Client: A tryptophan sits on the strands that form this site. What protein does it belong to?

Consultant: The target is a DUF3224 domain-containing protein from an Acidobacteriota bacterium, possibly just one domain of it. All structures and outcomes here are computed, and none is measured.

Client: The target sequence is: MISVSGSFRGSIRAQSAIVLPDQPNHSVSIAEITGIQKSSDENWNNATCTYWAIAEIAGNSGTQRGYYSNEHGAAGREYGDYEGKISIVNGQVIVEGTWACTRGTEKFHGLSARGTFRTRLASPTEVEVSWEGTYELAAKAQAG

The starting design, a 71-residue minibinder, is: MKKKKRYKVRIKIYYRDDDGDKKELFVYDFDNASPDELKRLLNFFQDLKKNIAGNDDIEVEMEIKEYEEEE

Structure prediction before any mutation:
């Protein structure tokens, strides 16, 4: 397993939300976010990330779950899911949680990857995401 | 006595893993929605479908059951 970290600034491309009437201050939203990965690891740097974030908030806290993809051009794609907790700290919306690869294509076929992330809402339309974890490519594992 | 229409609504967002099992990303149940609340949930569901249109793995479902309630 190889240690890896990265970050990206994501743009919220589409967003839908509804205030749920079952509890005070209860809402659910979905957002499509896209950004370009920054990483010192060449396998992850410059990948185009798109993810769909489903946020459920009650009061000043909540949960977020999502599904992501990273496009690596000719090298292929890899996908995963994540789960995190939403908190509001000093007026800042923060999400922290875990992510894991679910599948990959081409170079990323058989990818094993997992880790943690932290997201900050930087503006009404932008997020800053940092993440870290470990991975292993199936071709490299088989060869070794 | 007048009767009013009410709705039981379920919304699910999920993907299927390699074994074909559903991996739920979101499940919402609302047992007693008014027509206006149903309309808002339907609009949300349409927006949800648009938001995920670029991803072949994510699936969404909505179930609606209508019933009558006395006022």
């Amino acid at each position: 397993m190889i240690s890896v970290s990265g970050s990206f600034r994501g743009s919220i491309r589409a967003q839908s939300a509804i205030v749920l009437p079952d509890q005070p201050n209860h809402s659910v939203s979905i957002a499509e976010i896209t950004g370009i990965q920054k990483s010192s690891d060449e396998n992850w740097n410059n990948a185009t990330c798109t993810y769909w974030a489903i946020a459920e908030i009650a009061g000043n806290s909540g949960t977020q779950r999502g599904y992501y993809s990273n496009e690596h051009g000719a090298a292929g794609r890899e996908y995963g899911d994540y789960e995190g907790k939403i908190s509001i700290v000093n007026g800042q919306v923060i999400v922290e949680g875990t992510w894991a690869c679910t599948r990959g294509t081409e170079k990323f076929h058989g990818l094993s990857a997992r880790g943690t992330f932290r997201t900050r809402l930087a503006s009404p339309t932008e997020v800053e995401v940092s993440w870290e974890g470990t991975y292993e490519l199936a071709a490299k594992a088989q060869a070794g | 006595m007048k009767k009013k229409k009410r709705y039981k609504v379920r919304i699910k967002i999920y993907y299927r893993d390699d074994d074909g099992d559903k991996k739920e990303l979101f499940v919402y149940d609302f047992d007693n929605a008014s027509p206006d609340e149903l309309k808002r949930l339907l609009n949300f569901f349409q927006d949800l479908k648009k938001n995920i249109a670029g991803n072949d793995d994510i699936e969404v479902e909505m179930e609606i059951k209508e019933y009558e309630e006395e006022e």

How do they meet?

Consultant: The binder lays strands, a helix and a loop against the target's sheet. That loop touches the tryptophan, target Trp52, and nearby Tyr67.

Client: What does Asn55Glu/Ile58Leu do in the binder?

Consultant: The predicted effect is positive, making this the best design so far. In the loop, Asn55 touches target Trp52, while the longer Glu55 also reaches Tyr67 and Tyr79. Leu58, on the third strand, keeps isoleucine's contacts with target Trp52 and Tyr67. Wider coverage of these rings may outweigh a lost hydrogen bond from binder Asn51 to target Ser16, but neither mutation can take sole credit.

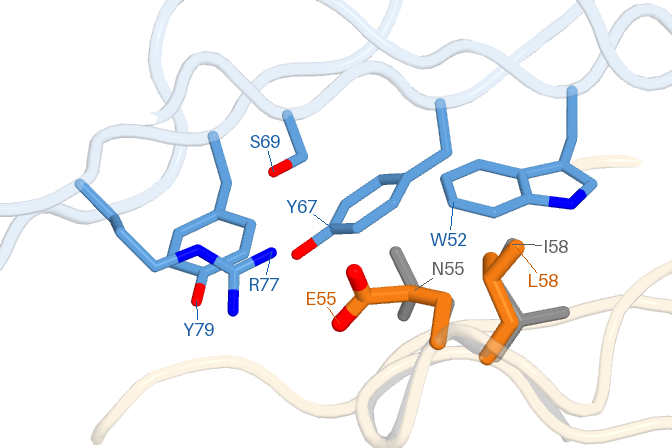
Asn55Glu/Ile58Leu near target Trp52, Tyr67 and Tyr79, with old side chains gray, new ones orange and target residues blue. Here and below, any dashes link polar atoms that lie close in one sampled model; the text counts only contacts that most of the models share.

Client: With those carried forward, what about Tyr15Lys?

Consultant: It is far inferior by the score. Tyr15, on the first strand, rests against target Tyr67, Asp81 and Thr102 and hydrogen-bonds to Asp81. With lysine, the model finds no reliable placement for the binder, suggesting that a positive charge cannot replace the ring and its hydroxyl.

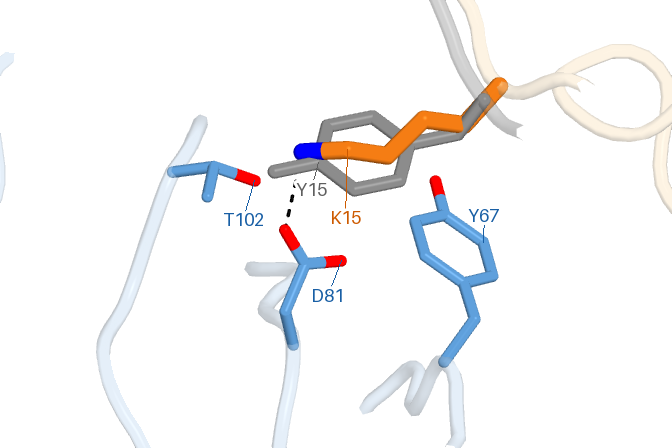
Tyr15Lys beside target Tyr67, Asp81 and Thr102.

Client: And Phe44Leu, in the helix?

Consultant: That mutant is much less likely to bind, by the model. Phe44 lies on target Ala17, Ile18 and Val28, and with leucine the docking becomes uncertain. Leucine is also hydrophobic, but probably too small to cover this patch.

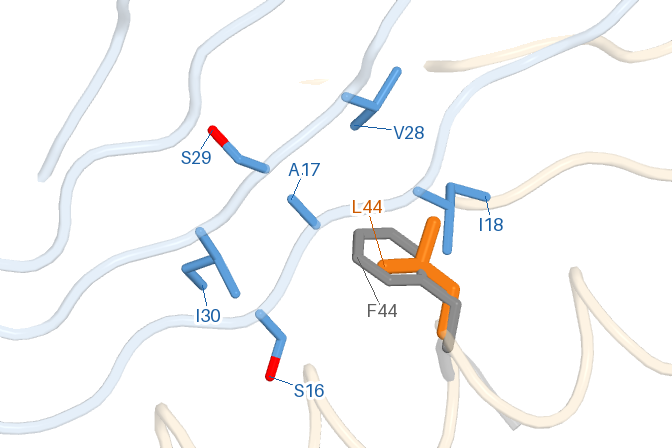
Phe44Leu with target Ala17, Ile18 and Val28.

Client: How does Leu25Trp/Gly54Lys fare?

Consultant: It is expected to hurt badly. Leu25, on the second strand, sits against target Gly66, while the loop's Gly54 only grazes target Trp52. The mutant has no dependable pose. Tryptophan may crowd a close approach to the target's backbone, or the loop may resist lysine; the pair leaves that open.

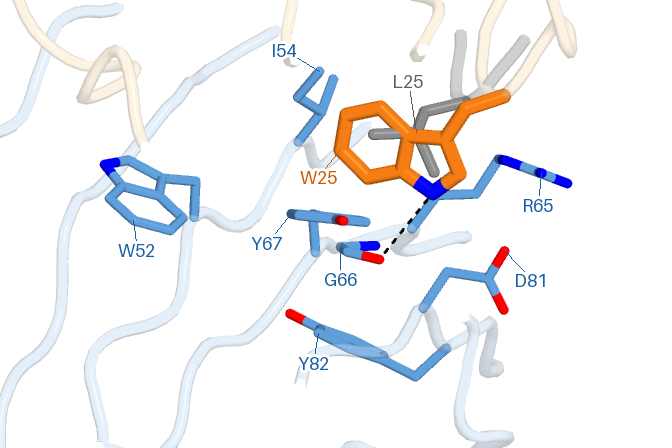
The Leu25Trp mutation near target Ile54, Gly66 and Tyr67.

Client: What happens with Phe44Met/Ile52Met?

Consultant: The predicted effect is strongly negative, and the binder's position becomes unclear. Binder Ile52, in the helix, only brushes target Ile30 and Trp52. I suspect the loss of the Phe44 ring more, since flexible methionine offers no flat face, though both residues change together.

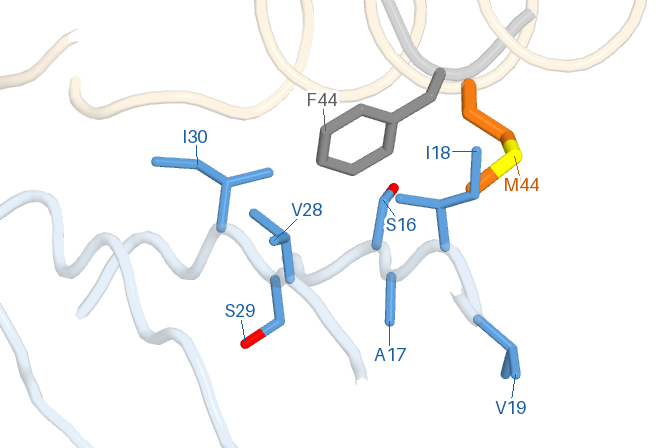
Phe44Met, laid onto the earlier design's pose, by target Ala17, Ile18 and Val28.

Client: And Tyr28Arg/Phe44Ile?

Consultant: By the score it is far inferior. Tyr28, on the second strand, ordinarily touches target Leu20, but this mutant yields no trustworthy complex. Removing the Phe44 ring could be enough to explain that, so it says little about arginine.

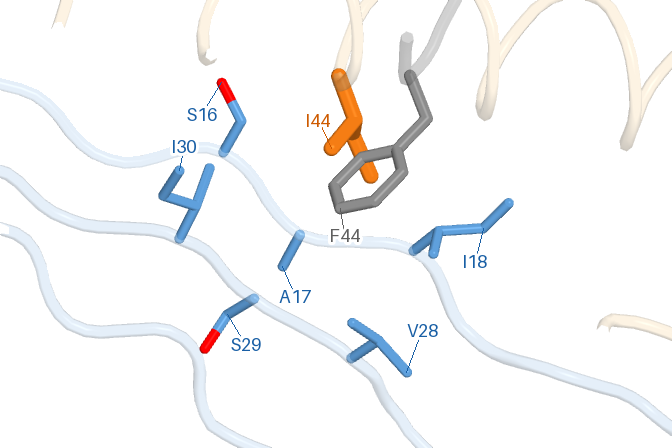
Phe44Ile near target Ile18, Val28 and Ile30.

Client: What about Phe26Tyr/Asn51Phe?

Consultant: This is expected to hurt a great deal. On the second strand, Tyr26 keeps phenylalanine's contacts with target Val28 and Ile54. In the helix, Phe51 gives up asparagine's hydrogen bond to the backbone of target Ala14, but touches Ala14, Gln15, Ser16 and Ile30. The contacts don't explain the drop. A hydroxyl in greasy surroundings or excess bulk at 51 might be responsible.

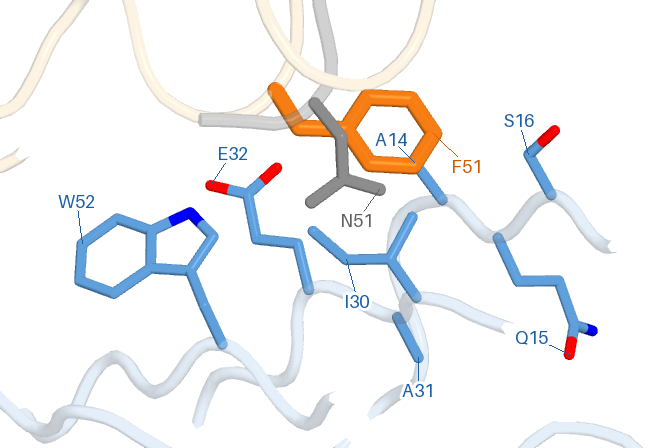
Asn51Phe among target Ala14, Gln15, Ser16 and Ile30.

Client: What does Tyr28Lys do?

Consultant: The mutant is more likely to bind, by the model, and becomes the best design so far. Position 28 trades its contact with target Leu20 for a salt bridge to target Glu56, and binder Asp47 gains a hydrogen bond to target Ser16. A long, positive side chain seems to suit this acidic neighbor.

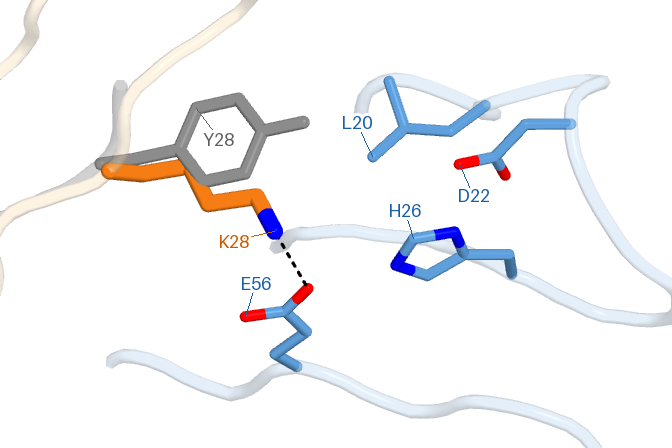
Tyr28Lys with target Leu20 and Glu56.

Client: Keeping Lys28, how does Asp57Asn compare?

Consultant: The predicted effect is neutral, so aspartate stays. This loop residue touches and hydrogen-bonds to target Tyr67 in both forms, while its salt bridge to target Arg103 becomes a hydrogen bond. Polar pairing appears sufficient here without the charge.

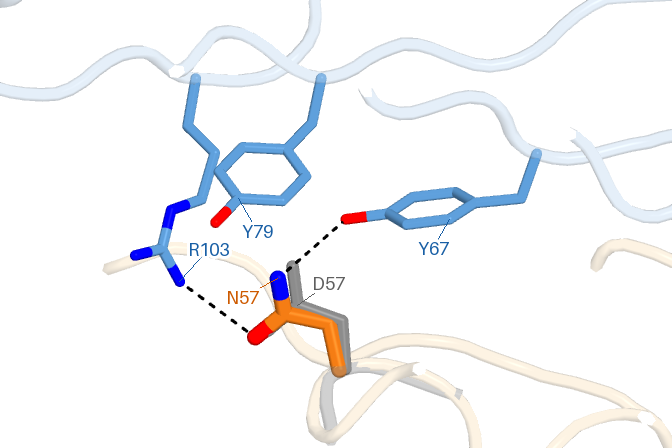
Asp57Asn beside target Tyr67 and Arg103.

Client: What about Phe44Leu on this background?

Consultant: It is again far inferior by the score. Phe44 now spans target Ser16, Ala17, Ile18, Val28 and Ser29, and leucine leaves the binder without a convincing pose. The salt bridge from Lys28 apparently cannot make up for the ring.

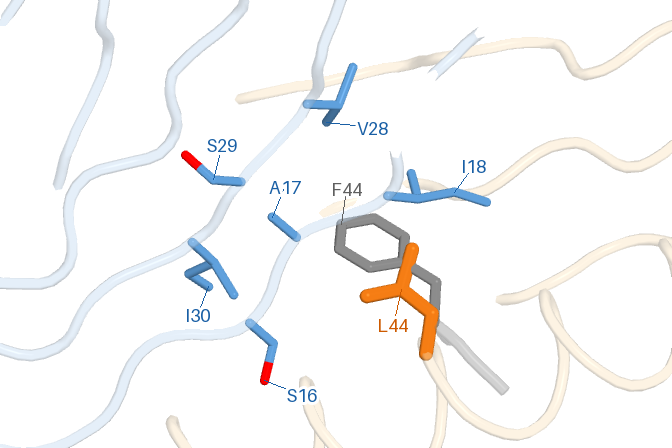
Phe44Leu against target Ser16, Ala17, Ile18, Val28 and Ser29.

Client: And Leu25Glu?

Consultant: The predicted effect is sharply negative. Leu25 nestles against target Ile54 and Gly66, and with glutamate no clear docking emerges. A carboxylate would probably shed water there without finding a compensating partner.

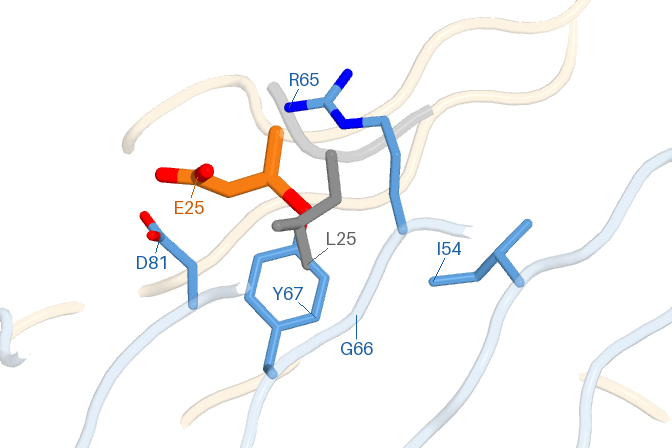
Leu25Glu near target Ile54 and Gly66.

Client: How does Tyr15Lys behave alongside Lys28?

Consultant: It is much less likely to bind, by the model. This time a pose holds: Lys15 touches target Tyr67 and forms a salt bridge with Asp81, but loses tyrosine's contact with Thr102. Even a well-paired charge seems a poor substitute for a broad aromatic surface.

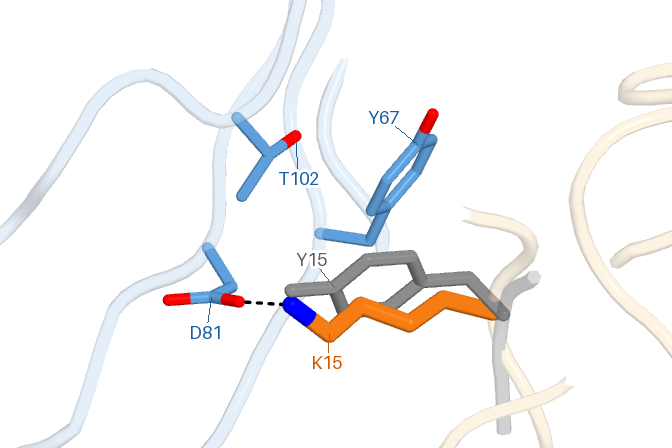
Tyr15Lys with target Tyr67, Asp81 and Thr102.

Client: What about Lys28Ser?

Consultant: It is expected to hurt. Serine only skims target Val28 and Glu56, and the salt bridge disappears. Other contacts shift, with binder Leu25 moving from target Ile54 to Tyr67, but the lost charge pair is the simplest explanation.

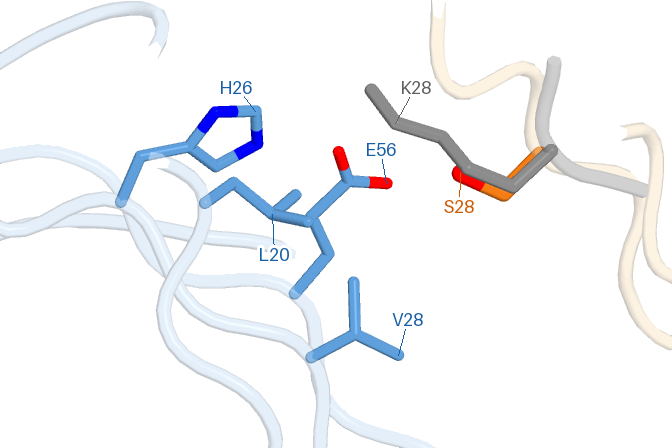
Lys28Ser near target Val28 and Glu56.

Client: And Phe44Ala?

Consultant: That mutant is far inferior by the score, with no credible placement. A methyl group presumably leaves bare most of the surface that the ring covers around target Ile18 and Val28.

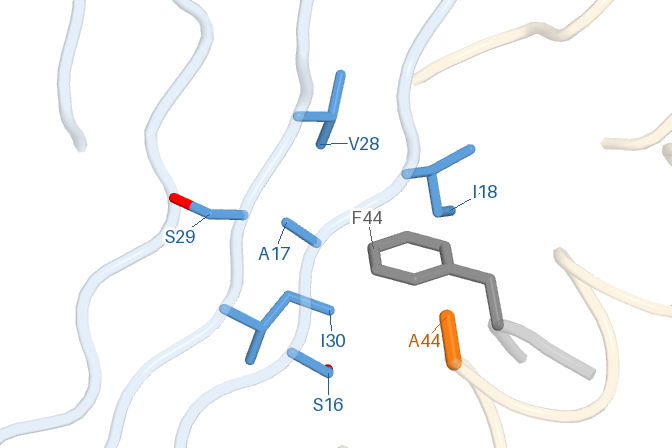
Phe44Ala by target Ala17, Ile18 and Val28.

Client: What does Ile13Val/Lys28Pro do?

Consultant: Its predicted effect is heavily negative. Val13, on the first strand, still touches target Ile54, as isoleucine does. Pro28 meets target Val28 but loses the Glu56 salt bridge, and binder Asp18 leaves target Arg103. Proline lacks a backbone NH and may also disturb the strand, although valine's share cannot be separated out.

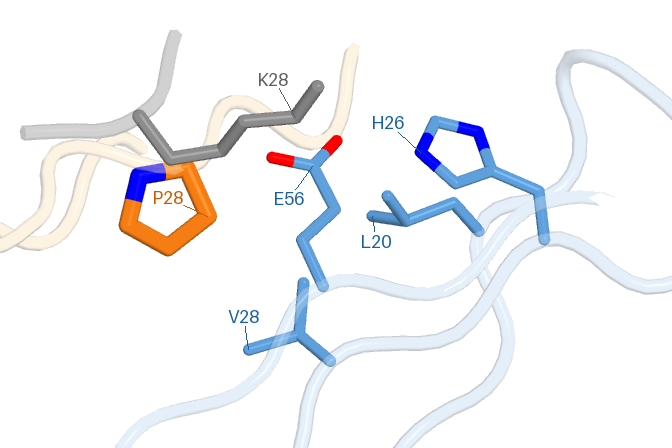
Lys28Pro near target Val28 and Glu56.

Client: How about Asn51Ile?

Consultant: It is superior by the score and is now the best design so far. Asn51 touches target Ile30 and hydrogen-bonds to the backbone of Ala14. Isoleucine gives up that bond but fits against target Ala14, Gln15, Ile30 and Glu32, keeping the backbone hydrogen bond to Trp52. Binder Phe44 also reaches target Ile30. Compact hydrophobic packing seems worth more here than the polar bond. Phenylalanine fares differently, but it is bulkier and comes paired with Phe26Tyr.

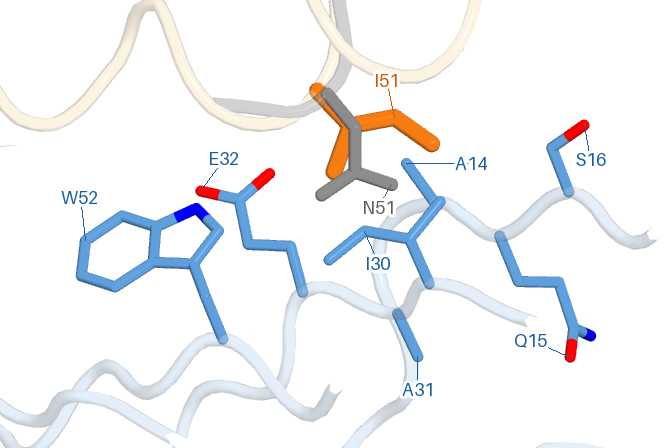
Asn51Ile among target Ala14, Gln15, Ile30 and Glu32.

Client: With Ile51 in place, what about Gly54Ser?

Consultant: It is expected to make little difference, so glycine stays. Serine replaces a glancing contact with target Trp52 by a hydrogen bond to target Glu32. Competition from water may leave that bond with little net value.

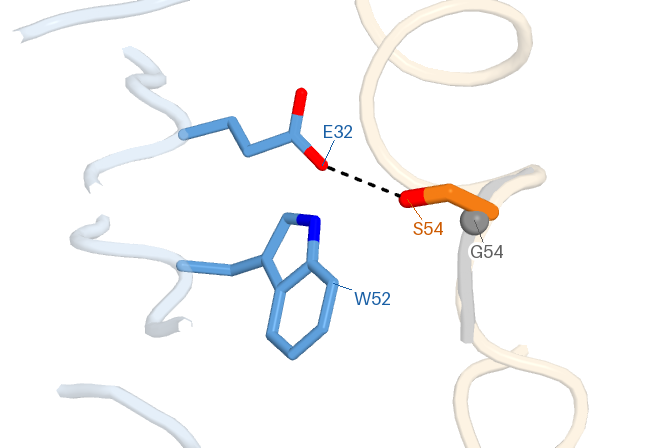
Gly54Ser with target Glu32 and Trp52.

Client: And Gly54Ser/Asp56Pro?

Consultant: The pair is about level by the score and is not kept. Ser54 again bonds to target Glu32, while loop position 56 has no lasting target contact as either aspartate or proline. The loop appears to tolerate proline without benefiting.

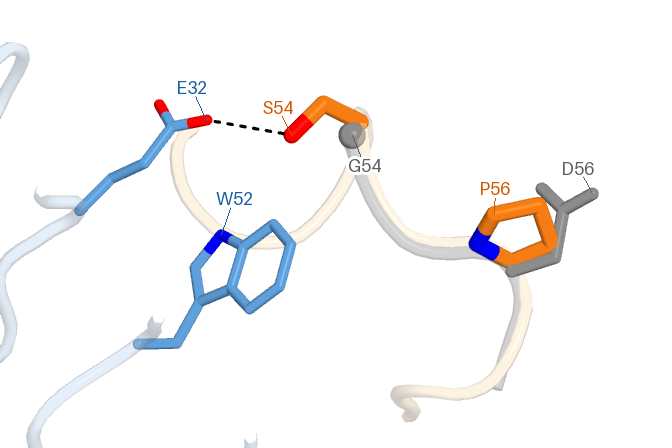
Gly54Ser/Asp56Pro near target Glu32 and Trp52.

Client: What does Lys28Ser do alongside Ile51?

Consultant: It makes the design less likely to bind, by the model. Serine makes only faint contact with target His26, Val28 and Glu56. Binder Ile52 gains packing on target Trp52, but this apparently does not repay the lost salt bridge.

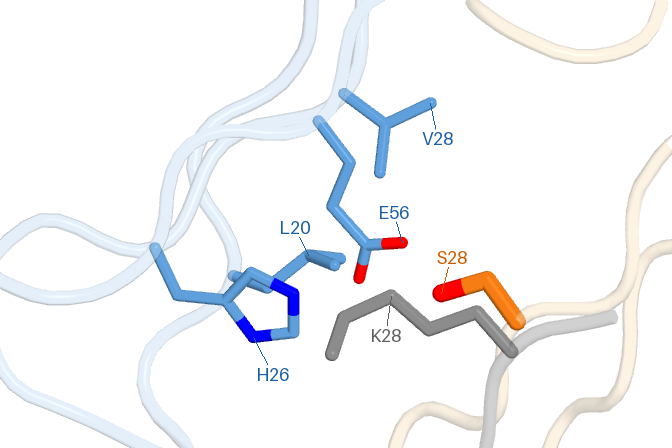
Lys28Ser beside target His26, Val28 and Glu56.

Client: Which design is best overall?

Consultant: It carries Tyr28Lys/Asn51Ile/Asn55Glu/Ile58Leu. It is far superior to the start by the score, and the model is confident of its interface.

Its sequence is: MKKKKRYKVRIKIYYRDDDGDKKELFVKDFDNASPDELKRLLNFFQDLKKIIAGEDDLEVEMEIKEYEEEE

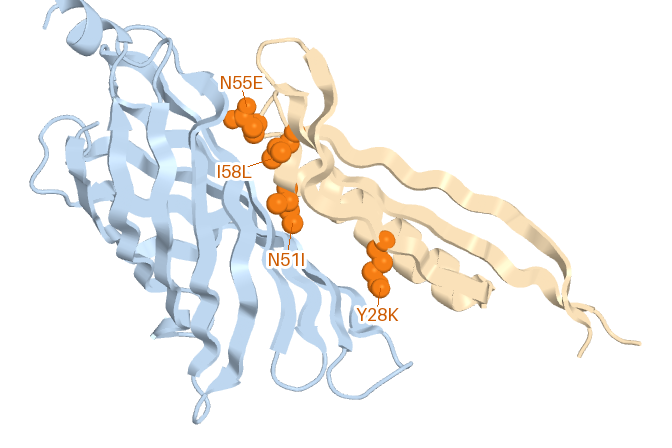
The whole final complex, with the target pale blue, the binder pale orange and the side chains that differ from the start as orange spheres.

Client: So what does this target want from a binder?

Consultant: The predictions favor aromatic anchors: binder Phe44 over target Ile18, Val28 and Ile30, and binder Tyr15 against target Tyr67 and Asp81. Around them, they favor hydrophobic Leu25 by target Ile54 and Gly66, compact Ile51 by target Ile30, and positive Lys28 opposite target Glu56. Binder Glu55 and Leu58, favored as a pair, cover target Trp52 and Tyr67, while position 57 accepts aspartate or asparagine.

The predictions argue against smaller, nonaromatic residues at binder position 44, lysine at 15, a negative charge at 25 and serine at 28. Tryptophan at 25, tyrosine at 26, proline at 28 and phenylalanine at 51 also call for caution, though each appears only alongside another mutation.